# Reading substitutions in a minibinder against FimV

The starting design is a helical minibinder of 93 residues, set against the type IV pilus assembly protein FimV from Accumulibacter sp. Every structure and binding outcome here is computed, and none comes from an experiment.

Target sequence: MGYGRDSQAEEILLDTKHKDPGRHAIHLKLLEMYLAHTDAKPFLALAQELRAATGGVGADWEKAASMGRQLAPDNPLFGNPASHG

Starting design: SRHRLIKRIVRRIFEGQDEELVEIYIDILVEVPSLVEIFRKIRALVNLAGITLDMAEKVAEGLDEVKGLASEEELRELRRIVEEVKEEARARQ

Backbone model:
Amino acid sequence: MGYGRDSQAEEILLDTKHKDPGRHAIHLKLLEMYLAHTDAKPFLALAQELRAATGGVGADWEKAASMGRQLAPDNPLFGNPASHG
Amino acid sequence: SRHRLIKRIVRRIFEGQDEELVEIYIDILVEVPSLVEIFRKIRALVNLAGITLDMAEKVAEGLDEVKGLASEEELRELRRIVEEVKEEARARQ
Repeated sequence: MGYGRDSQAEEILLDTKHKDPGRHAIHLKLLEMYLAHTDAKPFLALAQELRAATGGVGADWEKAASMGRQLAPDNPLFGNPASHG
Repeated sequence: SRHRLIKRIVRRIFEGQDEELVEIYIDILVEVPSLVEIFRKIRALVNLAGITLDMAEKVAEGLDEVKGLASEEELRELRRIVEEVKEEARARQ
């Protein structure tokens, strides 16, 4: 990844996520970065983490799932938005 | 205070971003003891956000606001960082 592998920005956000994992805006920004760079492995790992934290529901999860469907449309992790109620 | 000044600068630079994210950036940056390192982190974060000429101008305005707190050596490095931000913004257009 030439341009988008901004390791300093990623490091900043990951460190902050570790310190305050309940602030899901960090998760969403990292997911956005991974999507832009088509970094599927870290995207999926972080999306799994967010799904566990949100229970797969809510506005934060829906934003993440929408990004995930762009990256991996067949992945059941990002299924139907209404599936969990 | 330095804390309040950094907060104002960051809010101006990132005013188009999610409000919760901007508060997170503030929390990170106010804990950084070095003005030079604060601006290096700002450079990384504006590039992550998709740097624009407007953001670059606001970073430069931020330098003007902190220059009274910076040594001559710090000012030279801060000016270099601001020039890098401007160059990156131009390249992105």

The binder meets a mostly helical surface with its second and third helices. On helix 2, Glu20 rests against target Ala25, Leu21 against Lys29, Ile24 against Arg23 and Ile26, and Ile28 against Ile12 and Thr16. Binder Asp27 forms a salt bridge with Arg23, in a target loop. On helix 3, Lys41 and Leu45 touch target Ile12, Ala44 lies over Gln8 and Ala9, and Leu48 reaches Ala9, Leu13, Lys29 and Met33.

Each candidate is made from the best design so far and compared with it. Substitutions always refer to the binder.

## I28H

Binder Ile28 lies against target Ile12 and Thr16. What does I28H do?

Prediction: Binding is much weaker, and Ile28 stays. The candidate cannot be placed reliably on the target. A flat, polar ring is probably a poor replacement for branched hydrocarbon on this largely nonpolar patch.

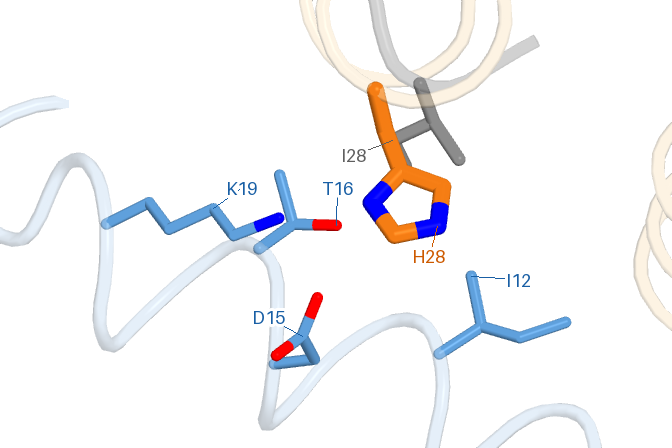
I28H near target Ile12, Asp15, Thr16 and Lys19, with the old side chain in gray, the new one in orange and target residues in blue. Here and below, any dashes link polar atoms that lie close in one sampled model; the description keeps to bonds found in a majority of the models.

## A49E

Binder Ala49, on helix 3, only grazes target Lys29. How does A49E fare?

Prediction: The candidate is expected to be a much stronger binder and becomes the best design so far. Glu49 forms a salt bridge with Lys29. The gain likely comes from pairing a charge that alanine's methyl group cannot complement.

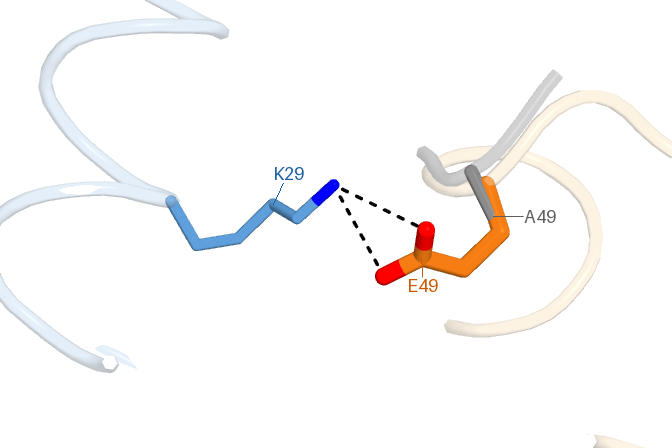
A49E beside target Lys29.

## I28H with Glu49 present

Binder Ile28 still touches target Ile12 and Thr16. What does I28H do in this background?

Prediction: Binding is again much weaker, so the substitution is dropped. This time His28 sits against Ile12 and Asp15 and hydrogen-bonds to the latter, while binder Ile24 picks up Thr16. The new bond apparently cannot make up for isoleucine's nonpolar fit.

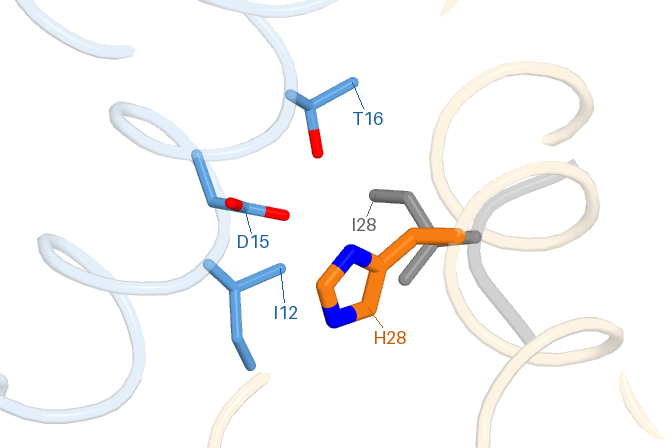
I28H with target Ile12, Asp15 and Thr16.

## E20L

Binder Glu20 rests against target Ala25. What follows from E20L?

Prediction: The candidate is predicted to bind far more weakly, and Glu20 remains. Leu20 merely brushes target Arg23 and Ala25. Elsewhere, binder Glu88 meets target Arg5, but binder Arg43 also approaches that like charge. Leucine seems to find little to bury itself against, and the lost acid may have suited the nearby target Arg23.

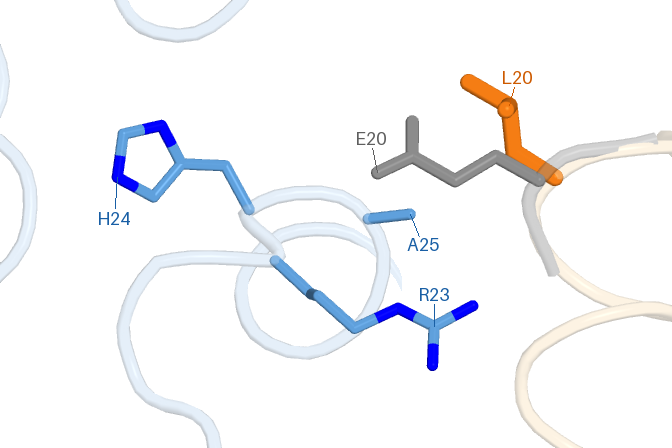
E20L near target Arg23, His24 and Ala25.

## E23D and A44E

Binder Glu23 has only slight contact with target Arg23, and binder Ala44 lies over target Gln8 and Ala9. How do E23D and A44E perform together?

Prediction: Binding is much weaker, and neither is kept. Asp23 remains marginal. Glu44 spreads across target Arg5, Gln8, Ala9 and Ile12, and binder Glu49 now presses against Lys29. Crowding a charge into alanine's space is a plausible cause, though the pair leaves each substitution's share unknown.

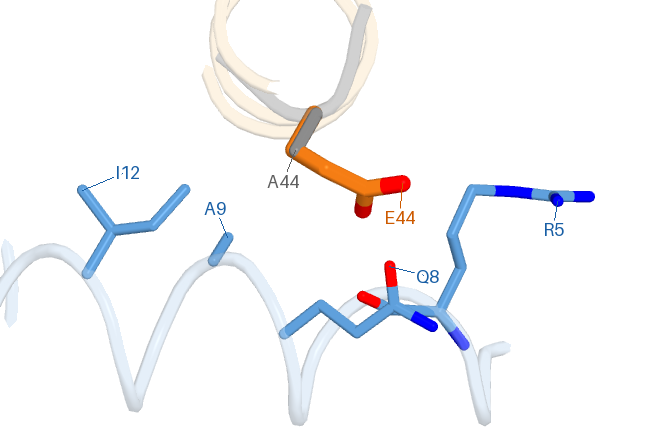
A44E among target Arg5, Gln8, Ala9 and Ile12.

## E23R and R40I

Binder Glu23 grazes target Arg23, while binder Arg40 has no lasting contact with the target. What is the effect of E23R with R40I?

Prediction: This candidate is expected to be a stronger binder, and both substitutions are carried forward. Neither new side chain gains a contact. Binder Glu88, on helix 5, now forms a salt bridge with target Arg5, although binder Arg43 also comes near that positive charge. The benefit may be indirect, and it cannot be assigned to either substitution alone.

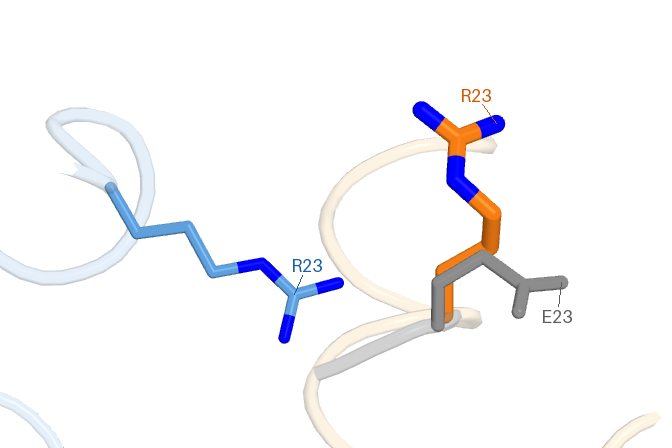
The binder's E23R beside the target's Arg23.

## I24P and E88W

Binder Ile24 now touches target Arg23, Ala25 and Ile26, and binder Glu88 pairs with target Arg5. What happens with I24P and E88W?

Prediction: Binding is far weaker, and both are discarded. No dependable arrangement of the complex emerges. Proline lacks the backbone NH that helical hydrogen bonding needs, and tryptophan cannot form a salt bridge, so either could contribute.

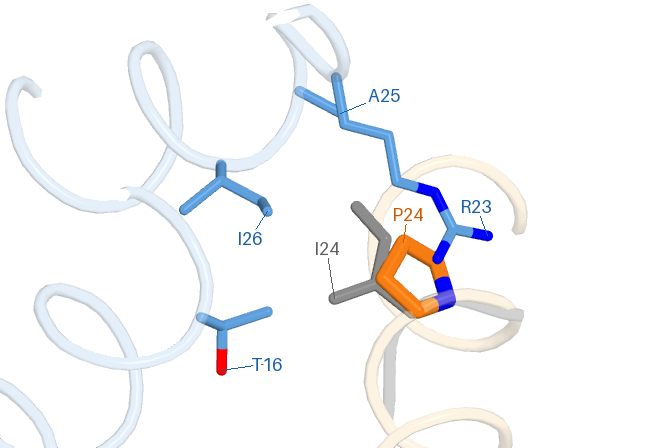
I24P laid onto the earlier design's pose, with target Thr16, Arg23, Ala25 and Ile26.

## I24L

Binder Ile24 sits against target Arg23, Ala25 and Ile26. How does its isomer do in I24L?

Prediction: The candidate is predicted to bind more tightly and takes over as the best design so far. Leu24 touches the same residues, and binder Arg43 no longer sits close to target Arg5. Leucine branches farther from the backbone and generally favors helices more than isoleucine, so a better fit or the eased repulsion may explain the gain.

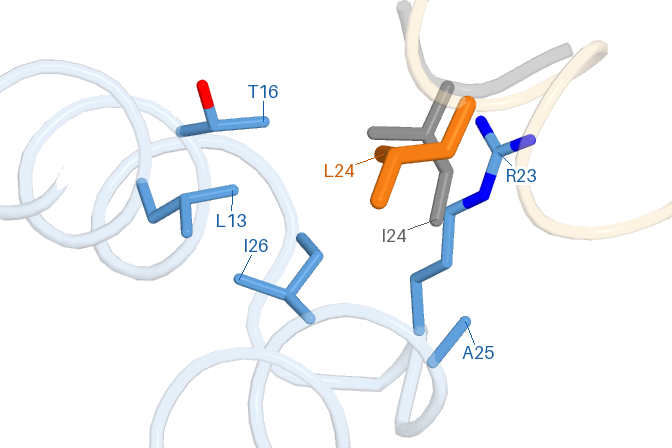
I24L with target Leu13, Thr16, Arg23, Ala25 and Ile26.

## Y25Q

Binder Tyr25 makes only glancing contact with target Leu13 and Lys29. What does Y25Q change?

Prediction: Binding is much weaker, so Tyr25 is retained. The candidate's position on the target becomes uncertain. Such light contacts do not explain the loss, and tyrosine may instead help shape the binder's own surface.

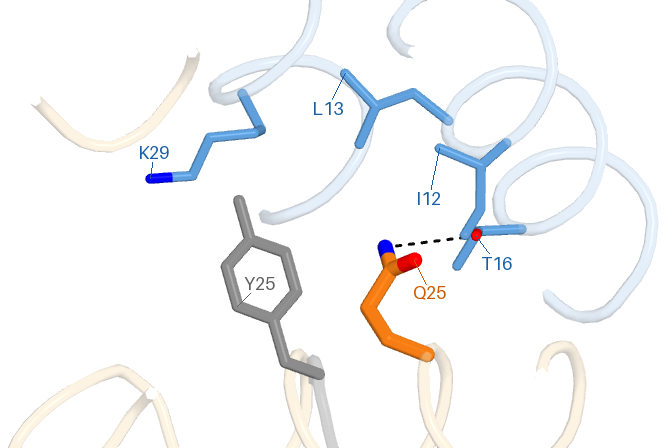
Y25Q near target Ile12, Leu13, Thr16 and Lys29.

## I40Y and E88Q

Binder Ile40 has no consistent target contact, and binder Glu88 now only skims target Arg5. Where do I40Y and E88Q lead?

Prediction: Binding is about the same, and the best design so far stands. Neither Tyr40 nor Gln88 holds a contact with the target. Both positions appear peripheral, which suggests that the earlier Glu88 salt bridge is not essential.

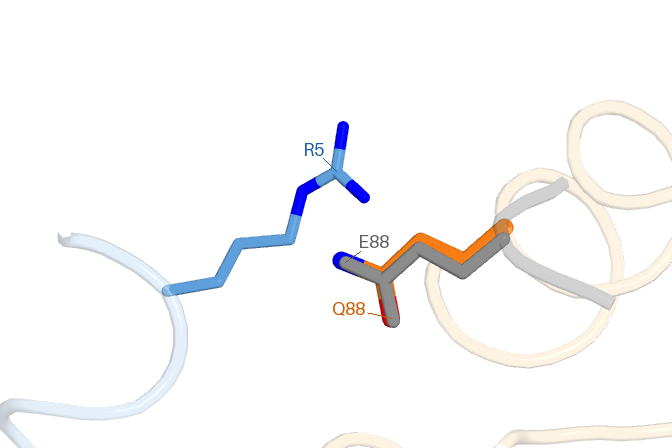
E88Q near target Arg5.

## L48H

Binder Leu48 nestles against target Ala9, Lys29 and Met33. What is the result of L48H?

Prediction: This is expected to be a much weaker binder, and Leu48 stays. His48 keeps those neighbors and adds a hydrogen bond to target Asp6. Binder Leu45 gains contact with Ile12, while binder Ala44 loses Ala9. A rigid, polar ring probably fits this greasy site poorly and shifts helix 3.

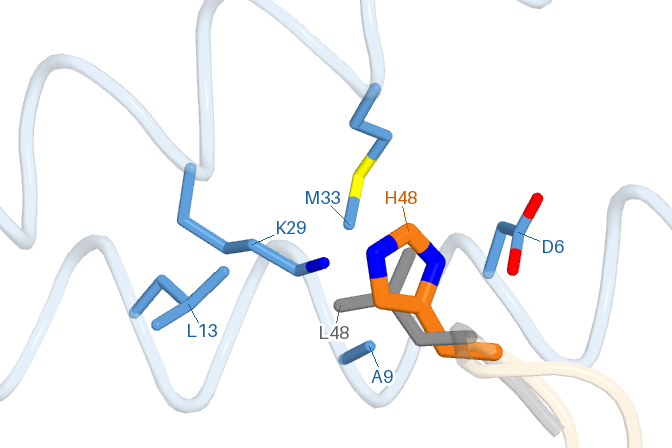
L48H with target Asp6, Ala9, Leu13, Lys29 and Met33.

## L24I and Y25W

Binder Leu24 touches target Arg23, Ala25 and Ile26, and binder Tyr25 brushes target Leu13 and Lys29. How does L24I fare alongside Y25W?

Prediction: Binding is far weaker, and the pair is set aside. Trp25 settles against Leu13, but Ile24 misses target Ala25. Binder Ile28 also loses Ile12, Ala44 loses Ala9, and Leu48 loses Met33. Isoleucine at 24 was a smaller handicap earlier, so the bulky tryptophan may add to the loss by prying the surfaces apart.

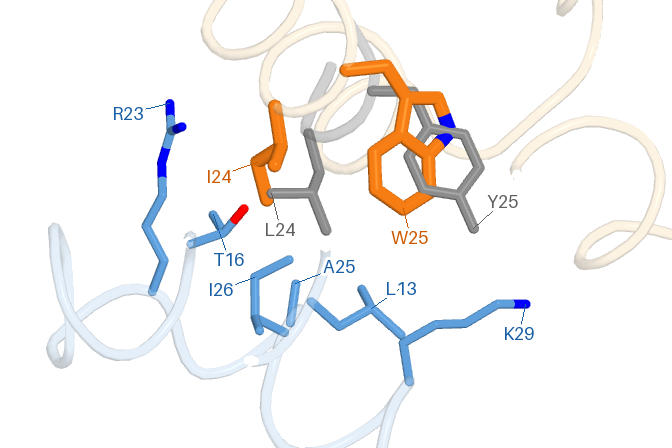
L24I and Y25W with target Leu13, Thr16, Arg23, Ala25, Ile26 and Lys29.

## D27Q

Binder Asp27 lies against target Arg23 and forms a salt bridge with it. What comes of D27Q?

Prediction: The candidate is predicted to bind much more weakly, leaving Asp27 in place. Gln27 still touches target Arg23 and hydrogen-bonds to both it and target Asp20. Neutral hydrogen bonds seem a poor exchange for the charge pair.

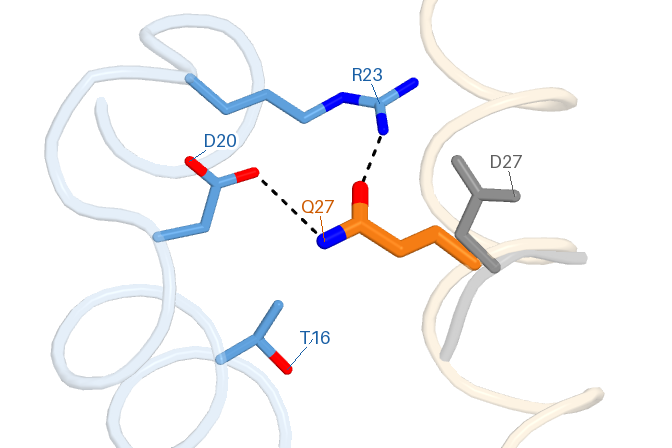
D27Q with target Thr16, Asp20 and Arg23.

## Y25H and I28V

Binder Tyr25 grazes target Leu13 and Lys29, while binder Ile28 covers target Ile12 and Thr16. What do Y25H and I28V do together?

Prediction: Binding is much weaker, and neither is adopted. The model finds no trustworthy placement. Both side chains shrink, which may leave gaps along helix 2, but their effects cannot be separated.

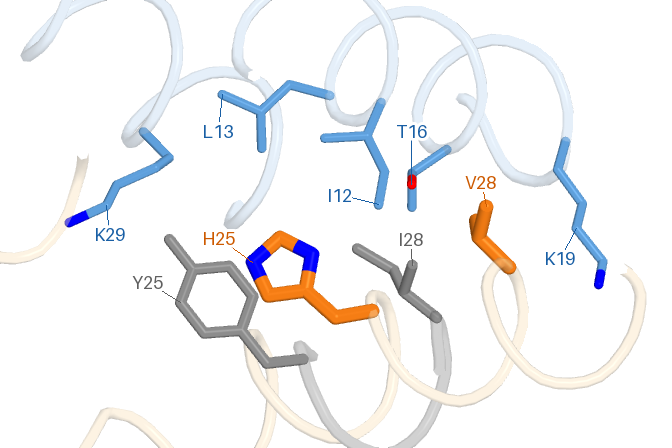
Y25H and I28V near target Ile12, Leu13, Thr16, Lys19 and Lys29.

## I28T and I40T

Binder Ile28 meets target Ile12 and Thr16, whereas binder Ile40 makes no regular contact. How does I28T with I40T compare?

Prediction: A far weaker binder is expected, so both isoleucines remain. How this candidate would sit is unresolved. Threonine keeps isoleucine's branching but is smaller and polar. Position 28 is the likelier cause because it touches the target, though neither substitution is tested alone.

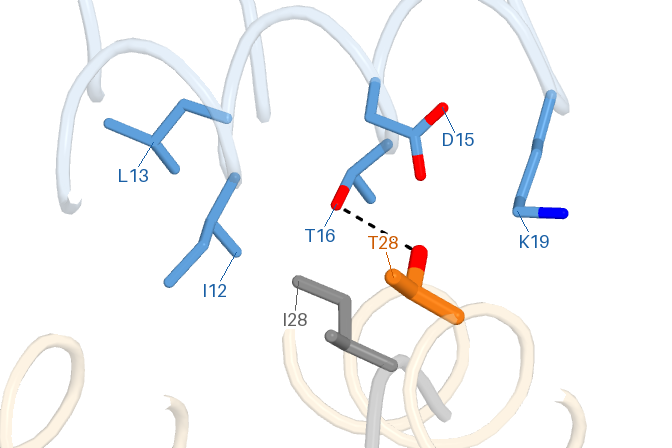
I28T near target Ile12, Leu13, Asp15, Thr16 and Lys19.

## L24Y

Binder Leu24 fits against target Arg23, Ala25 and Ile26. What does L24Y bring?

Prediction: Binding is much weaker, and Leu24 is kept. The candidate has no well-defined position on the target. A site that accepts isoleucine and favors leucine probably lacks room for tyrosine's long, rigid side chain.

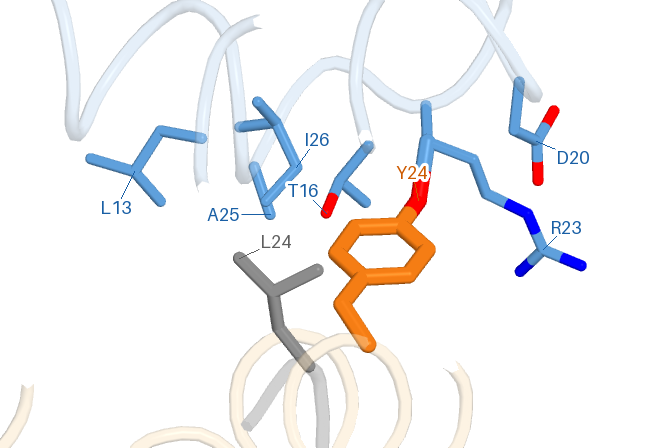
L24Y near target Leu13, Thr16, Asp20, Arg23, Ala25 and Ile26.

## L48Y

Binder Leu48 contacts target Ala9, Lys29 and Met33. How does L48Y turn out?

Prediction: The candidate is predicted to bind far more weakly and is dropped. Tyr48 retains those contacts, reaches target Asp6 and hydrogen-bonds to the backbone of Met33. As with histidine, binder Leu45 gains Ile12 and Ala44 loses Ala9. The ring likely unsettles helix 3 more than its added contacts can repay.

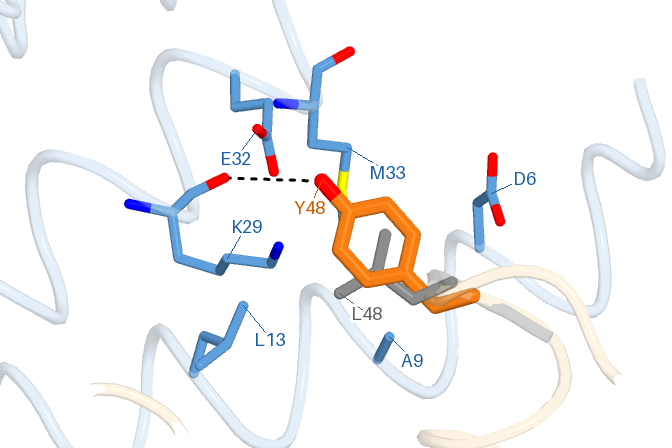
L48Y with target Asp6, Ala9, Leu13, Lys29, Glu32 and Met33.

## L48S

Binder Leu48 again starts against target Ala9, Lys29 and Met33. What about L48S?

Prediction: Binding is much weaker, and leucine holds its place. Ser48 hardly reaches target Asp6, Ala9 or Lys29, and binder Ala44 loses Ala9. Serine presumably leaves the site underfilled. Taken with the ring substitutions, this points to a need for leucine's size and nonpolar shape.

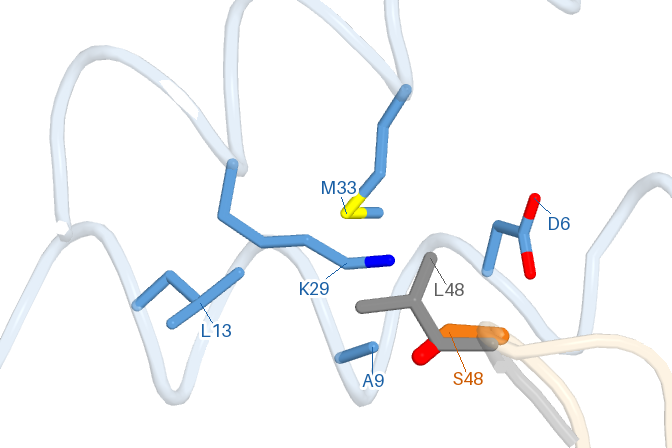
L48S with target Asp6, Ala9, Leu13, Lys29 and Met33.

## I28F and L48F

Binder Ile28 touches target Ile12 and Thr16, and binder Leu48 touches target Ala9, Lys29 and Met33. What results from I28F with L48F?

Prediction: This candidate is expected to be a much weaker binder, and neither substitution is kept. Its complex cannot be modelled with confidence. Both side chains stay hydrophobic, so shape probably matters at one or both sites.

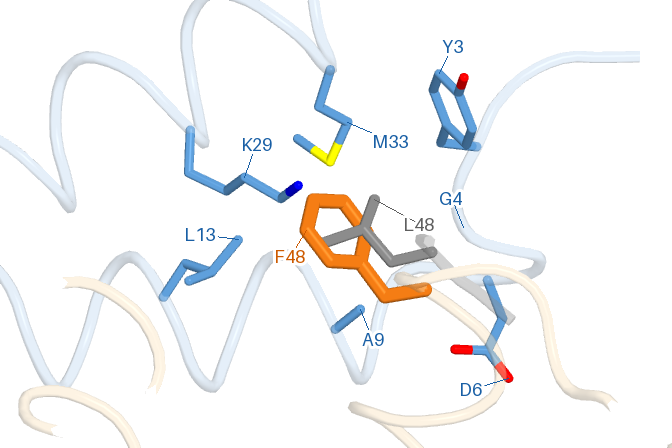
L48F near target Tyr3, Gly4, Asp6, Ala9, Leu13, Lys29 and Met33.

## What this target wants from a binder

The best design overall carries E23R, I24L, R40I and A49E. Its interface is modelled with confidence, and it is predicted to bind much more tightly than the starting design.

Final design: SRHRLIKRIVRRIFEGQDEELVRLYIDILVEVPSLVEIFIKIRALVNLEGITLDMAEKVAEGLDEVKGLASEEELRELRRIVEEVKEEARARQ

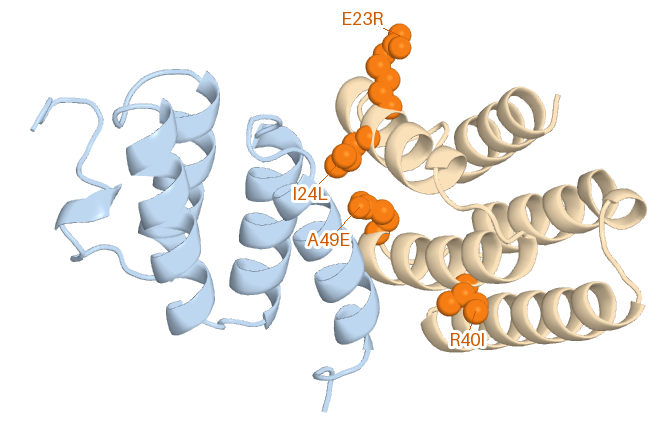
The final complex, with the target in pale blue, the binder in pale orange and side chains that differ from the start as orange spheres.

The predictions favor branched, nonpolar side chains at three binder positions: Leu24 against target Arg23, Ala25 and Ile26; Ile28 against Ile12 and Thr16; and Leu48 against Ala9, Lys29 and Met33. They also favor acids facing the target's positive charges, with binder Asp27 pairing with Arg23 and Glu49 with Lys29.

Around these, the predictions support keeping binder Glu20 and Tyr25, despite the tyrosine's light contact. A small residue at 44 also looks preferable, though that evidence comes from a paired substitution. Binder Leu21 and Lys41 touch the target but are untested, as is Arg92, which lies near the like charge of target Arg5. Positions 40 and 88 appear more tolerant.

The predictions argue against rings at binder positions 24, 28 and 48, against small polar residues in place of Ile28 or Leu48, and against giving up a salt bridge or a close nonpolar fit for an extra hydrogen bond.